# Designing a nanobody against ribosomal protein uS15

A helical surface that mixes aliphatic side chains with charged and polar ones poses two chemical problems at once. A binder has to cover the nonpolar groups closely, and it has to compensate any polar group that it takes out of water. The target here, small ribosomal subunit protein uS15 from the Terrabacteria group, presented such a surface to a nanobody of 121 residues.

Target sequence: MALSKELKAQLVQEFGKNAKDTGSTTVQIAILTKEIDQLNAHLAKNIHDFHSSRSLLIKVGQRRSLINYLKKNDVAAYEEVANKLGFRR

Starting nanobody: QVQLQESGGGLEQPGGSLRLSCATSGVTGDNYVMGWYRQAPGKQRELVATFTVSGIEYYADFVEGRFTISRDNAKNTVYLQMNGLRPEDTAVYYCHALVISLPRNRVNHYWGQGTQVTVSS

This is the structural model for those sequences.
């Protein structure tokens, strides 16, 4: 299930302070992170839901691509988003 | 290869406490989450508590604040602190890992052997 419009707006406000590509990338990483957490919670209760498992795989791959882009093009933005979202250091 | 080993189960009185541990091996990277499930005789396996990728803790409604999931990443171990035990908590408790493998394009579920928790007066 997609995030609510309210939560998306909050993430855009929190992560989109810079209107550069890294700001847009940062917002997308934040949105994907919340969507992944929701899918994890759903799958924890519905382990055999193949469609949700496939969606999870796709979103994790998408987020990894964006994280790799940020690491290559703006390490400071990556470090900030990693700290805000609680990524492993 | 992923291996999970539970410990810490046993016999306890109502109101008592137990701490379950799950040692993990064979898991690499950041694309996995760990949790605890339980299965009473004649019932389906059900979620007790789990982490998400972001480290958010989810608990089943029946936990009612009595159990706490935690982890020690240095020891590759996940814990379930169980307080206020009730007879209905009697079950085999299973450690669970959900592993996302982008190179293999797969999501895999791994289970430990289970540890028995029995709560009776």
């Amino acid at each position: 299930m997609a995030l609510s419009k309210e939560l998306k707006a909050q993430l855009v406000q929190e992560f989109g302070k810079n209107a550069k590509d890294t700001g847009s990338t940062t917002v997308q990483i934040a949105i994907l992170t919340k969507e992944i957490d929701q899918l994890n919670a759903h799958l924890a209760k519905n382990i055999h839901d193949f469609h949700s498992s496939r969606s999870l795989l796709i979103k994790v791959g998408q987020r990894r691509s964006l994280i790799n882009y940020l690491k290559k093009n703006d390490v400071a933005a990556y470090e900030e988003v990693a700290n805000k979202l609680g990524f492993r250091r | 290869q992923v291996q999970l080993q539970e410990s810490g189960g046993g016999l306890e009185q109502p109101g008592g406490s137990l701490r379950l541990s799950c040692a993990t091996s064979g898991v690499t990277g950041d694309n996995y989450v760990m949790g605890w499930y339980r299965q009473a005789p004649g019932k389906q396996r059900e979620l007790v508590a789990t982490f998400t990728v972001s480290g958010i803790e989810y608990y089943a409604d029946f936990v009612e604040g009595r159990f706490t999931i935690s982890r020690d990443n240095a020891k590759n171990t996940v814990y379930l602190q169980m307080n206020g035990l009730r007879p209905e908590d009697t079950a085999v408790y299973y450690c669970h890992a959900l592993v996302i493998s982008l190179p293999r394009n797969r999501v895999n579920h791994y289970w430990g052997q289970g540890t028995q928790v029995t709560v009776s007066s």

Every structure and binding outcome described here was predicted by computation, and none was measured. A script chose the substitutions, making each candidate from the best design so far. Residues are numbered sequentially along each chain, without an antibody numbering scheme.

## 1. Asp30Asn

Asp30, in the binder's CDR1 loop, lay against target Arg88. Replacing it with its neutral amide was predicted to be deleterious, and the starting design was kept. Asn30 had no lasting partner, although binder Val107 gained a contact with target Leu57. Since the two side chains are nearly the same size, the loss of negative charge beside an arginine was the likely cause.

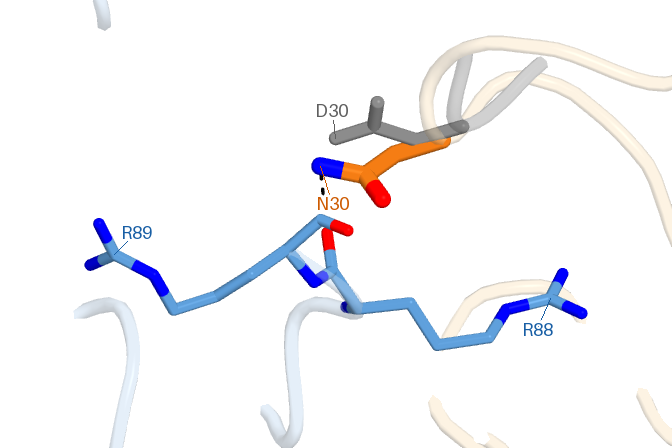
Asp30Asn near target Arg88 and Arg89, with the old side chain in gray, the new one in orange and target residues in blue. Throughout, dashed lines are the polar contacts of just the one model drawn; some don't hold up in repeat predictions, and the text doesn't count them.

## 2. Gly29Pro/His109Lys

Gly29 in CDR1 grazed target Arg88, and His109 in CDR3 rested on target Ile47. The pair gave a large predicted loss and was dropped. The nanobody could no longer be placed reliably on the target. Proline may have restricted the loop, or lysine may have covered the isoleucine poorly, but their effects could not be separated.

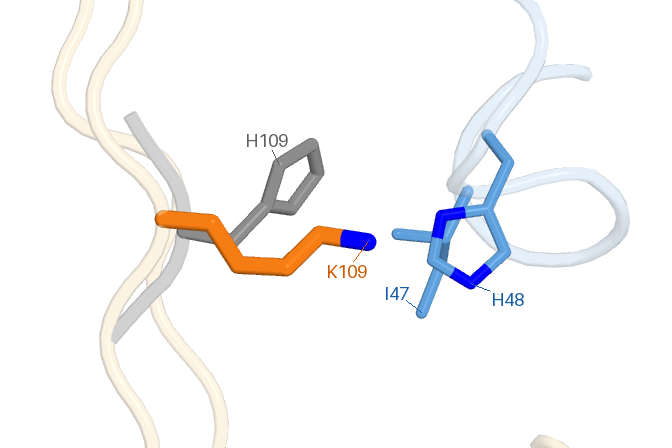
His109Lys near target Ile47 and His48, with the variant laid onto the earlier design's pose.

## 3. Tyr58Ser

The ring of CDR2 residue Tyr58 sat against target Ala41. Cutting it back to serine was predicted to be neutral, and tyrosine stayed. Ser58 made no persistent contact, and binder Val53 lost its hold on target Ile36 and Asn40. New contacts from binder Ile56 to target Asp37 and binder Ile100 to target Leu57 may have compensated.

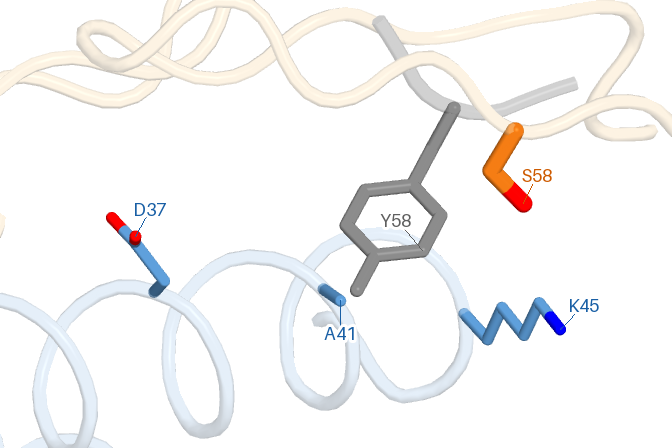
Tyr58Ser with target Asp37, Ala41 and Lys45.

## 4. His96Gln

His96, at the base of CDR3, had no regular contact with the target. With glutamine there, the modelled interaction got weaker, so histidine was retained. Gln96 was equally unengaged, and the contacts did not explain the result.

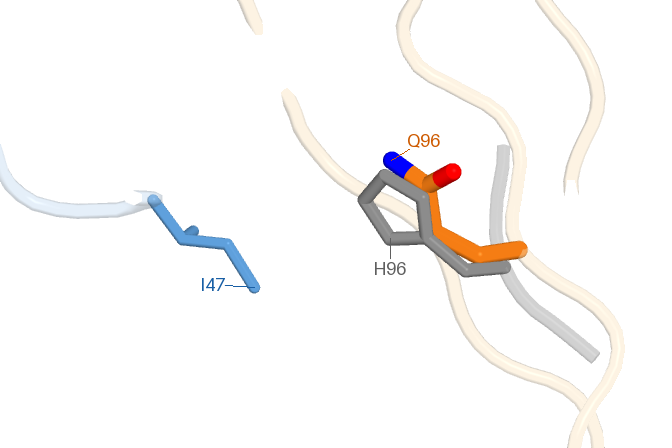
His96Gln with target Ile47.

## 5. Arg106Trp

Arg106 in CDR3 only brushed target Leu57. Tryptophan left predicted binding about the same and was not adopted. It too stayed at the edge of that leucine, which gained binder Val107 as a neighbour and lost binder Asn105. The large ring apparently buried too little surface to help.

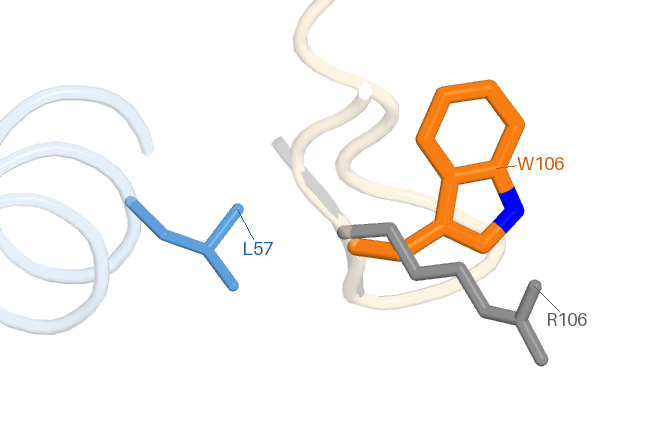
Arg106Trp with target Leu57.

## 6. Ser54Asn/Pro103Asp

Ser54 in CDR2 hydrogen-bonded to target Asp37 through both backbone and side chain, while Pro103 in CDR3 had no settled partner. This candidate was predicted to bind more tightly and became the best design so far.

Asn54 kept a hydrogen bond to target Asp37 and added others to target Arg63 and the Thr33 backbone. An amide can donate and accept at once, which suits such a mixed polar patch. Asp103 made no stable contact in this model, but its charge may have complemented the target's arginines. Neither substitution could be credited alone.

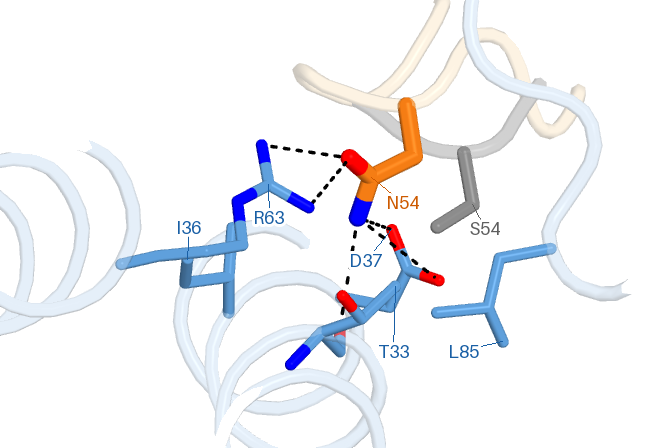
Ser54Asn among target Thr33, Ile36, Asp37, Arg63 and Leu85.

## 7. Asp30Leu/Phe51Leu

Binder Asp30 now formed a salt bridge with target Arg64, and Phe51 in CDR2 lightly touched target Asn40. Leucine at both positions brought a predicted loss, and the candidate was set aside. Neither leucine engaged the target, and binder Val53 came away from target Ile36 and Asn40. Both the missing charge pair and a disturbed CDR2 could have contributed.

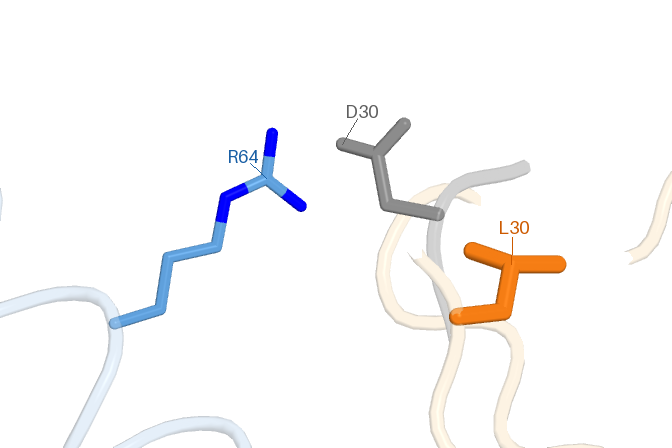
Asp30Leu with target Arg64.

## 8. Asp30Phe/Asn105His

This candidate altered two of the binder's links to target arginines, the Asp30 salt bridge to Arg64 and the Asn105 hydrogen bond to Arg54. It was predicted to bind more weakly and was discarded. Phe30 found no lasting contact, and His105 only skimmed target Leu57. Polar interactions had apparently been given up without useful ring packing in return.

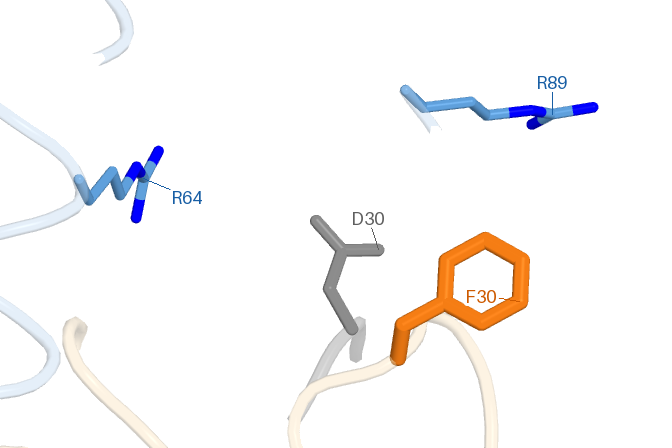
Asp30Phe with target Arg64 and Arg89.

## 9. Tyr58Phe/Asn105Trp

Binder Tyr58 lay on target Ala41 and Lys45 and hydrogen-bonded to the lysine, while binder Asn105 bonded to target Arg54. The modelled interaction was essentially unchanged, and neither substitution was carried forward. Phe58 kept the packing without the hydrogen bond. Trp105 settled on target Leu57 and Ile58, while binder Ile100 lost contact with that leucine. The added nonpolar contact may have roughly balanced the losses.

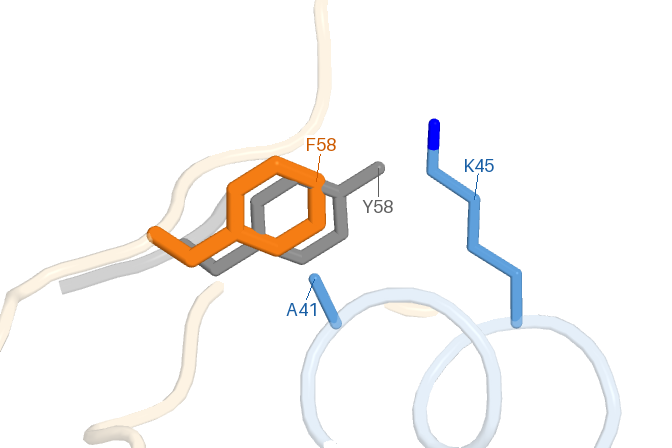
Tyr58Phe with target Ala41 and Lys45.

## 10. Phe51Ser

Binder Phe51 had only a glancing contact with target Asn40. The serine variant was predicted to bind worse and was not kept. Ser51 did not engage the target, binder Thr52 and Val53 lost their contacts with target Asn40, and Val53 also left target Ile36. Val53 had suffered the same losses in the candidate carrying Leu51, which suggested that the phenyl ring supported the shape of CDR2.

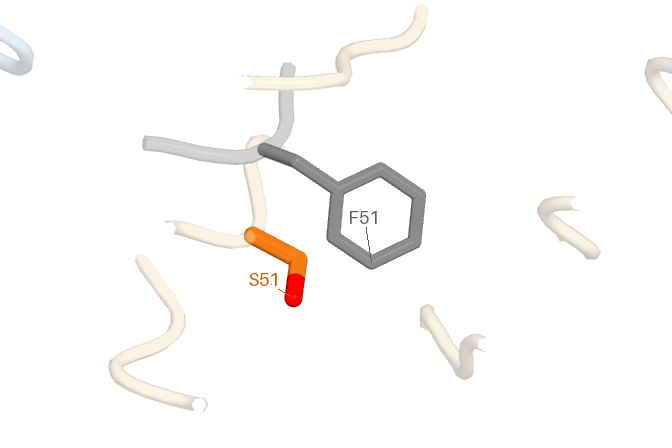
Phe51Ser, with no target residue close enough to be drawn.

## 11. Tyr58Lys

Lysine replaced the binder tyrosine that covered target Ala41 and Lys45. The predicted loss was large, and Tyr58 remained. Lys58 just reached target Asp37, while binder framework residues Tyr37 and Leu47 lost contacts around target Ala44 and Ile47. Serine had been tolerated here in the starting design, so removal of the ring seemed an incomplete explanation. Repulsion from target Lys45 may have added to the cost.

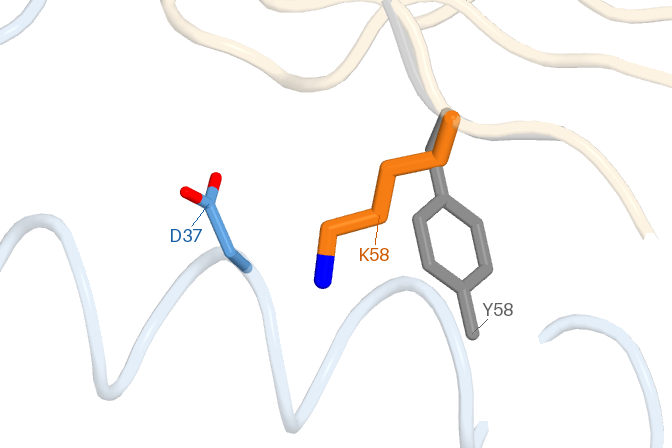
Tyr58Lys with target Asp37, the old binder laid onto the new pose.

## 12. Ile100His

Ile100 in CDR3 sat on a nonpolar patch formed by target Leu56, Leu57 and Val60. Histidine was predicted to be strongly deleterious and was rejected. No dependable binding orientation emerged, so its contacts were unknown. A flat, polar imidazole was probably a poor match for aliphatic side chains that offered it no hydrogen bonds.

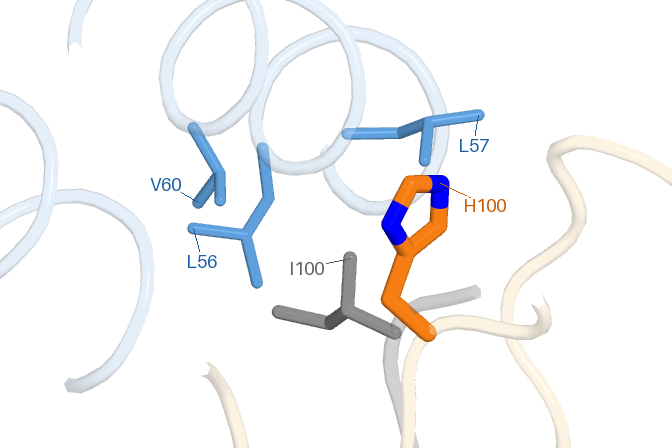
Ile100His with target Leu56, Leu57 and Val60, the variant laid onto the earlier design's pose.

## 13. Ile100Val

The same binder isoleucine, on target Leu56, Leu57 and Val60, was next shortened by one carbon. The modelled interaction got stronger, and Val100 joined Asn54 and Asp103 in the best design so far.

Valine kept contact with target Leu56 and Val60, and CDR1 became more involved. The binder's Asp30 backbone hydrogen-bonded to target Arg63, while binder Asn31 bonded to target Asn40 and binder Val33 packed against it. In CDR2, Val53 lost its contacts and Asn54 its bond to target Thr33. The smaller side chain may have let CDR1 settle closer while preserving the aliphatic character that histidine lacked.

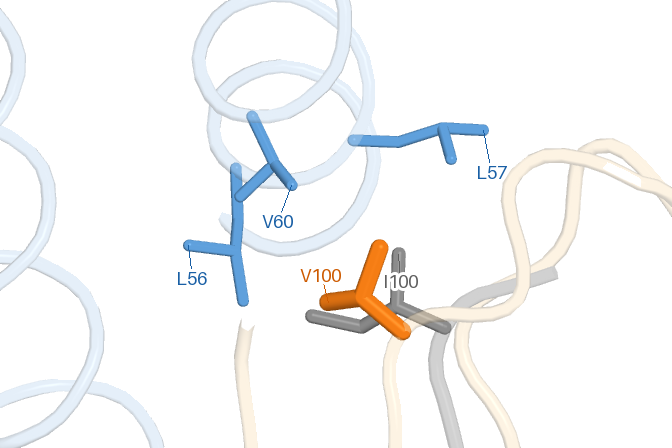
Ile100Val with target Leu56, Leu57 and Val60.

## 14. Thr52Val

Thr52 in CDR2 was by now only marginally in contact with target Asn40. Exchanging its hydroxyl for a methyl group gave a candidate predicted to bind far more weakly, and threonine was kept. The modelled complex was too uncertain to assign contacts. The hydroxyl, which had bonded to target Asp37 in the starting design, may have helped organize the loop, but its slight contact here did not account for so large an effect.

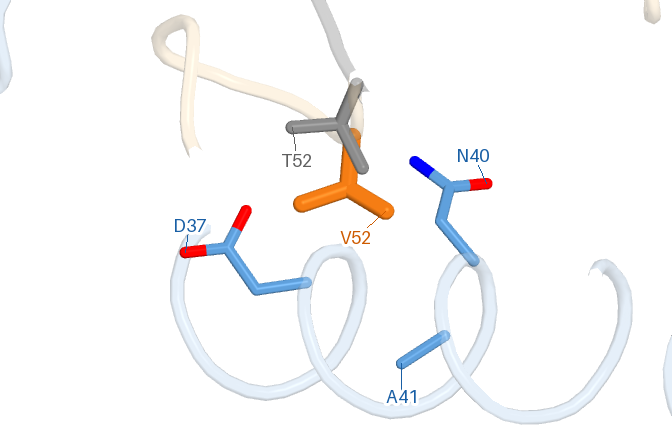
Thr52Val with target Asp37, Asn40 and Ala41.

## 15. Ser101Asp

Ser101 in CDR3 lay at the fringe of target Leu57. Aspartate was predicted to be beneficial and was carried into the best design so far. Asp101 touched the leucine just as lightly, and the contacts offered no explanation. One possibility was longer-range attraction to the basic target helix bearing Arg54, Arg63 and Arg64.

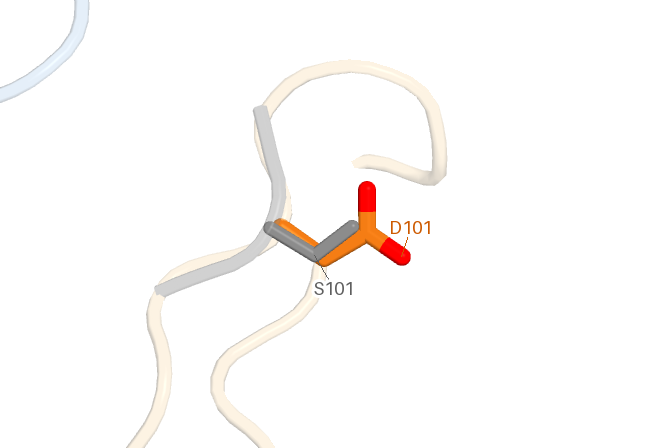
Ser101Asp, with no target residue near enough to be shown.

## 16. Asn54Gln

Binder Asn54 still hydrogen-bonded to target Asp37. Lengthening it by one methylene made no appreciable difference to predicted binding, so asparagine stayed. Gln54 made only faint contacts with target Asp37, Arg63, Leu85 and Phe87. Either the hydrogen bond was worth little at this stage, or these loose contacts made up for it.

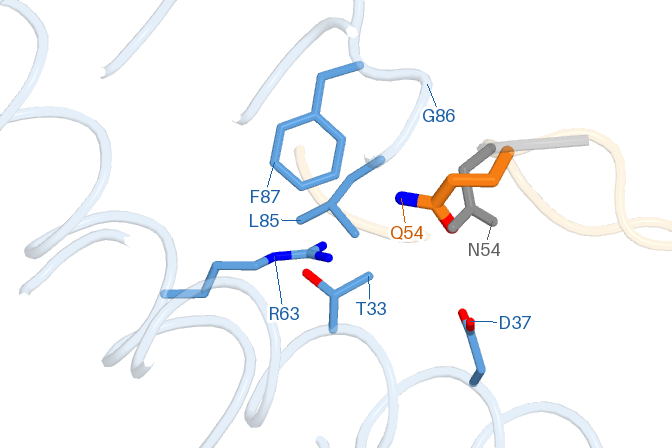
Asn54Gln among target Thr33, Asp37, Arg63, Leu85, Gly86 and Phe87.

## 17. Tyr58Leu

Binder Tyr58 now leaned on target Lys45 alone. Leucine produced a predicted loss and was not retained. Leu58 contacted target Ala41 instead, and CDR1 lost its polar links to target Asn40, Arg63 and Arg64. The ring may have helped to hold this later arrangement of the interface, even though the starting design had tolerated its removal.

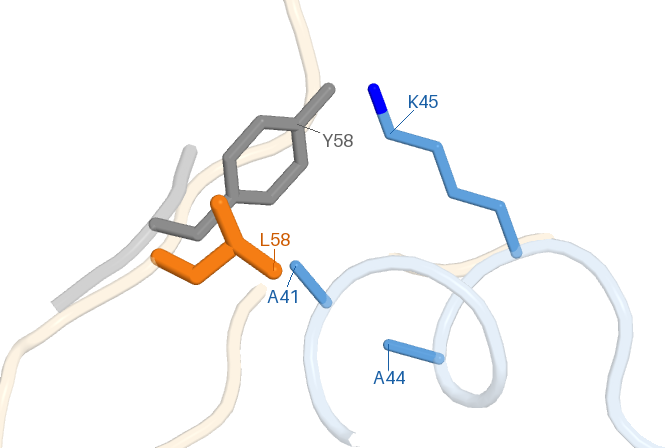
Tyr58Leu with target Ala41, Ala44 and Lys45.

## 18. Asp30Asn/Asp101Tyr

Binder Asp30 lay against target Val60, paired with target Arg64 and bonded through its backbone to target Arg63. Binder Asp101 grazed target Leu57. With both replaced, the modelled interaction got much weaker, and the aspartates were kept.

Asn30 had no persistent partner, Tyr101 remained peripheral, and binder Asp103 lost the salt bridge it had by then formed with target Arg64. Removing two negative charges beside a basic surface was the likely cause. Asp30Asn alone had given a predicted loss earlier, but its share here was unknown.

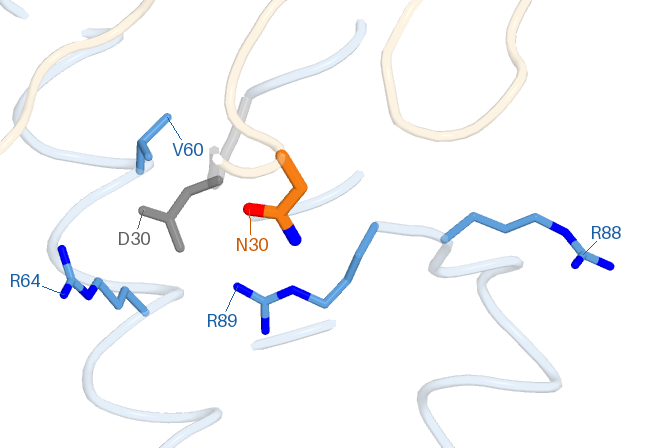
Asp30Asn with target Val60, Arg64, Arg88 and Arg89.

## 19. Val33Phe/Leu98Ile

Val33 in CDR1 met target Asn40, and Leu98 in CDR3 met target Leu43. The candidate was predicted to bind far worse and was dropped. Ile98 still touched the leucine, and Phe33 spread across target Ile36, Asn40 and Leu56. However, the nanobody shifted, losing CDR1 hydrogen bonds to target Asn40 and Arg63 and the contact of its Tyr58 with target Lys45. The bulky ring may have acted as a wedge, although it was not tested alone.

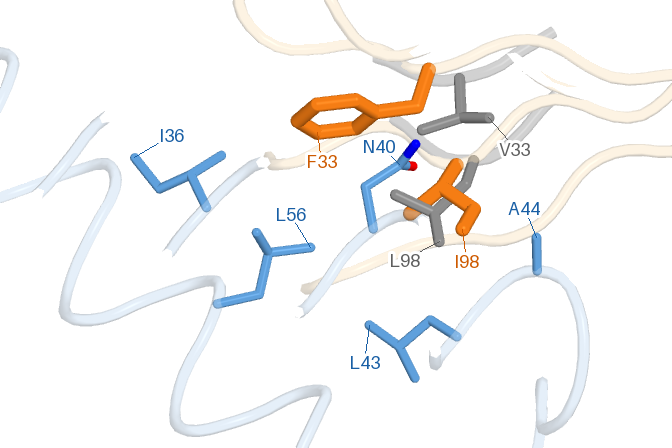
Val33Phe/Leu98Ile with target Ile36, Asn40, Leu43, Ala44 and Leu56.

## The resulting design

The best design overall was candidate 15, carrying Ser54Asn/Ile100Val/Ser101Asp/Pro103Asp. It was predicted to bind far better than the starting nanobody, with moderate confidence in the modelled interface.

Final sequence: QVQLQESGGGLEQPGGSLRLSCATSGVTGDNYVMGWYRQAPGKQRELVATFTVNGIEYYADFVEGRFTISRDNAKNTVYLQMNGLRPEDTAVYYCHALVVDLDRNRVNHYWGQGTQVTVSS

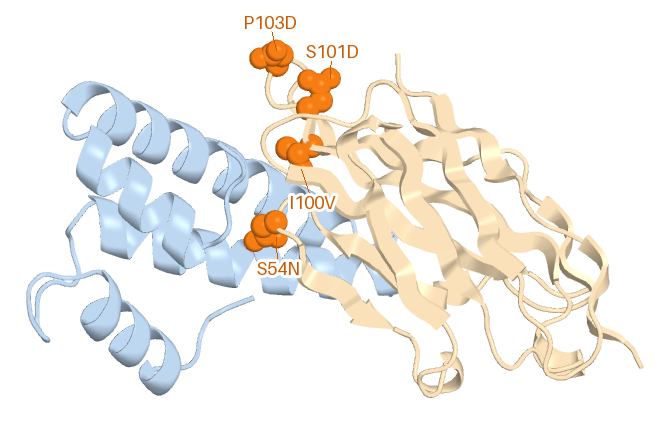
The whole final complex, with the target in pale blue, the binder in pale orange and the side chains that differ from the start as orange spheres.

## What this target wants from a binder

The predictions favored compact aliphatic side chains over the target's nonpolar patches: binder Val100 on Leu56 and Val60, Leu102 on Val60 and Gly61, and Leu98 on Leu43. Binder Tyr37, His109 and Trp111 gathered around target Ile47, while binder Leu47 covered target Ala44 and Lys45. Several of these positions were never varied, so their roles rested on modelled contacts alone.

Around this packing, the models preferred acidic and hydrogen-bonding groups. Binder Asp30 and Asp103 paired with target Arg64, and every candidate lacking Asp30 showed a predicted loss. Asp101 gave a predicted gain without a close partner. Binder Asn31 and Asn54 bonded to target Asn40 and Asp37 respectively, though glutamine did about as well at position 54. The predictions also favored keeping binder Phe51, Thr52 and His96 despite their sparse contacts, along with an aromatic ring at position 58 in the later designs.

The binder changes to avoid, on these predictions, were removal of negative charge facing the target's arginines, lysine or leucine at position 58, histidine at 100, valine at 52 and, less certainly, added bulk at 33.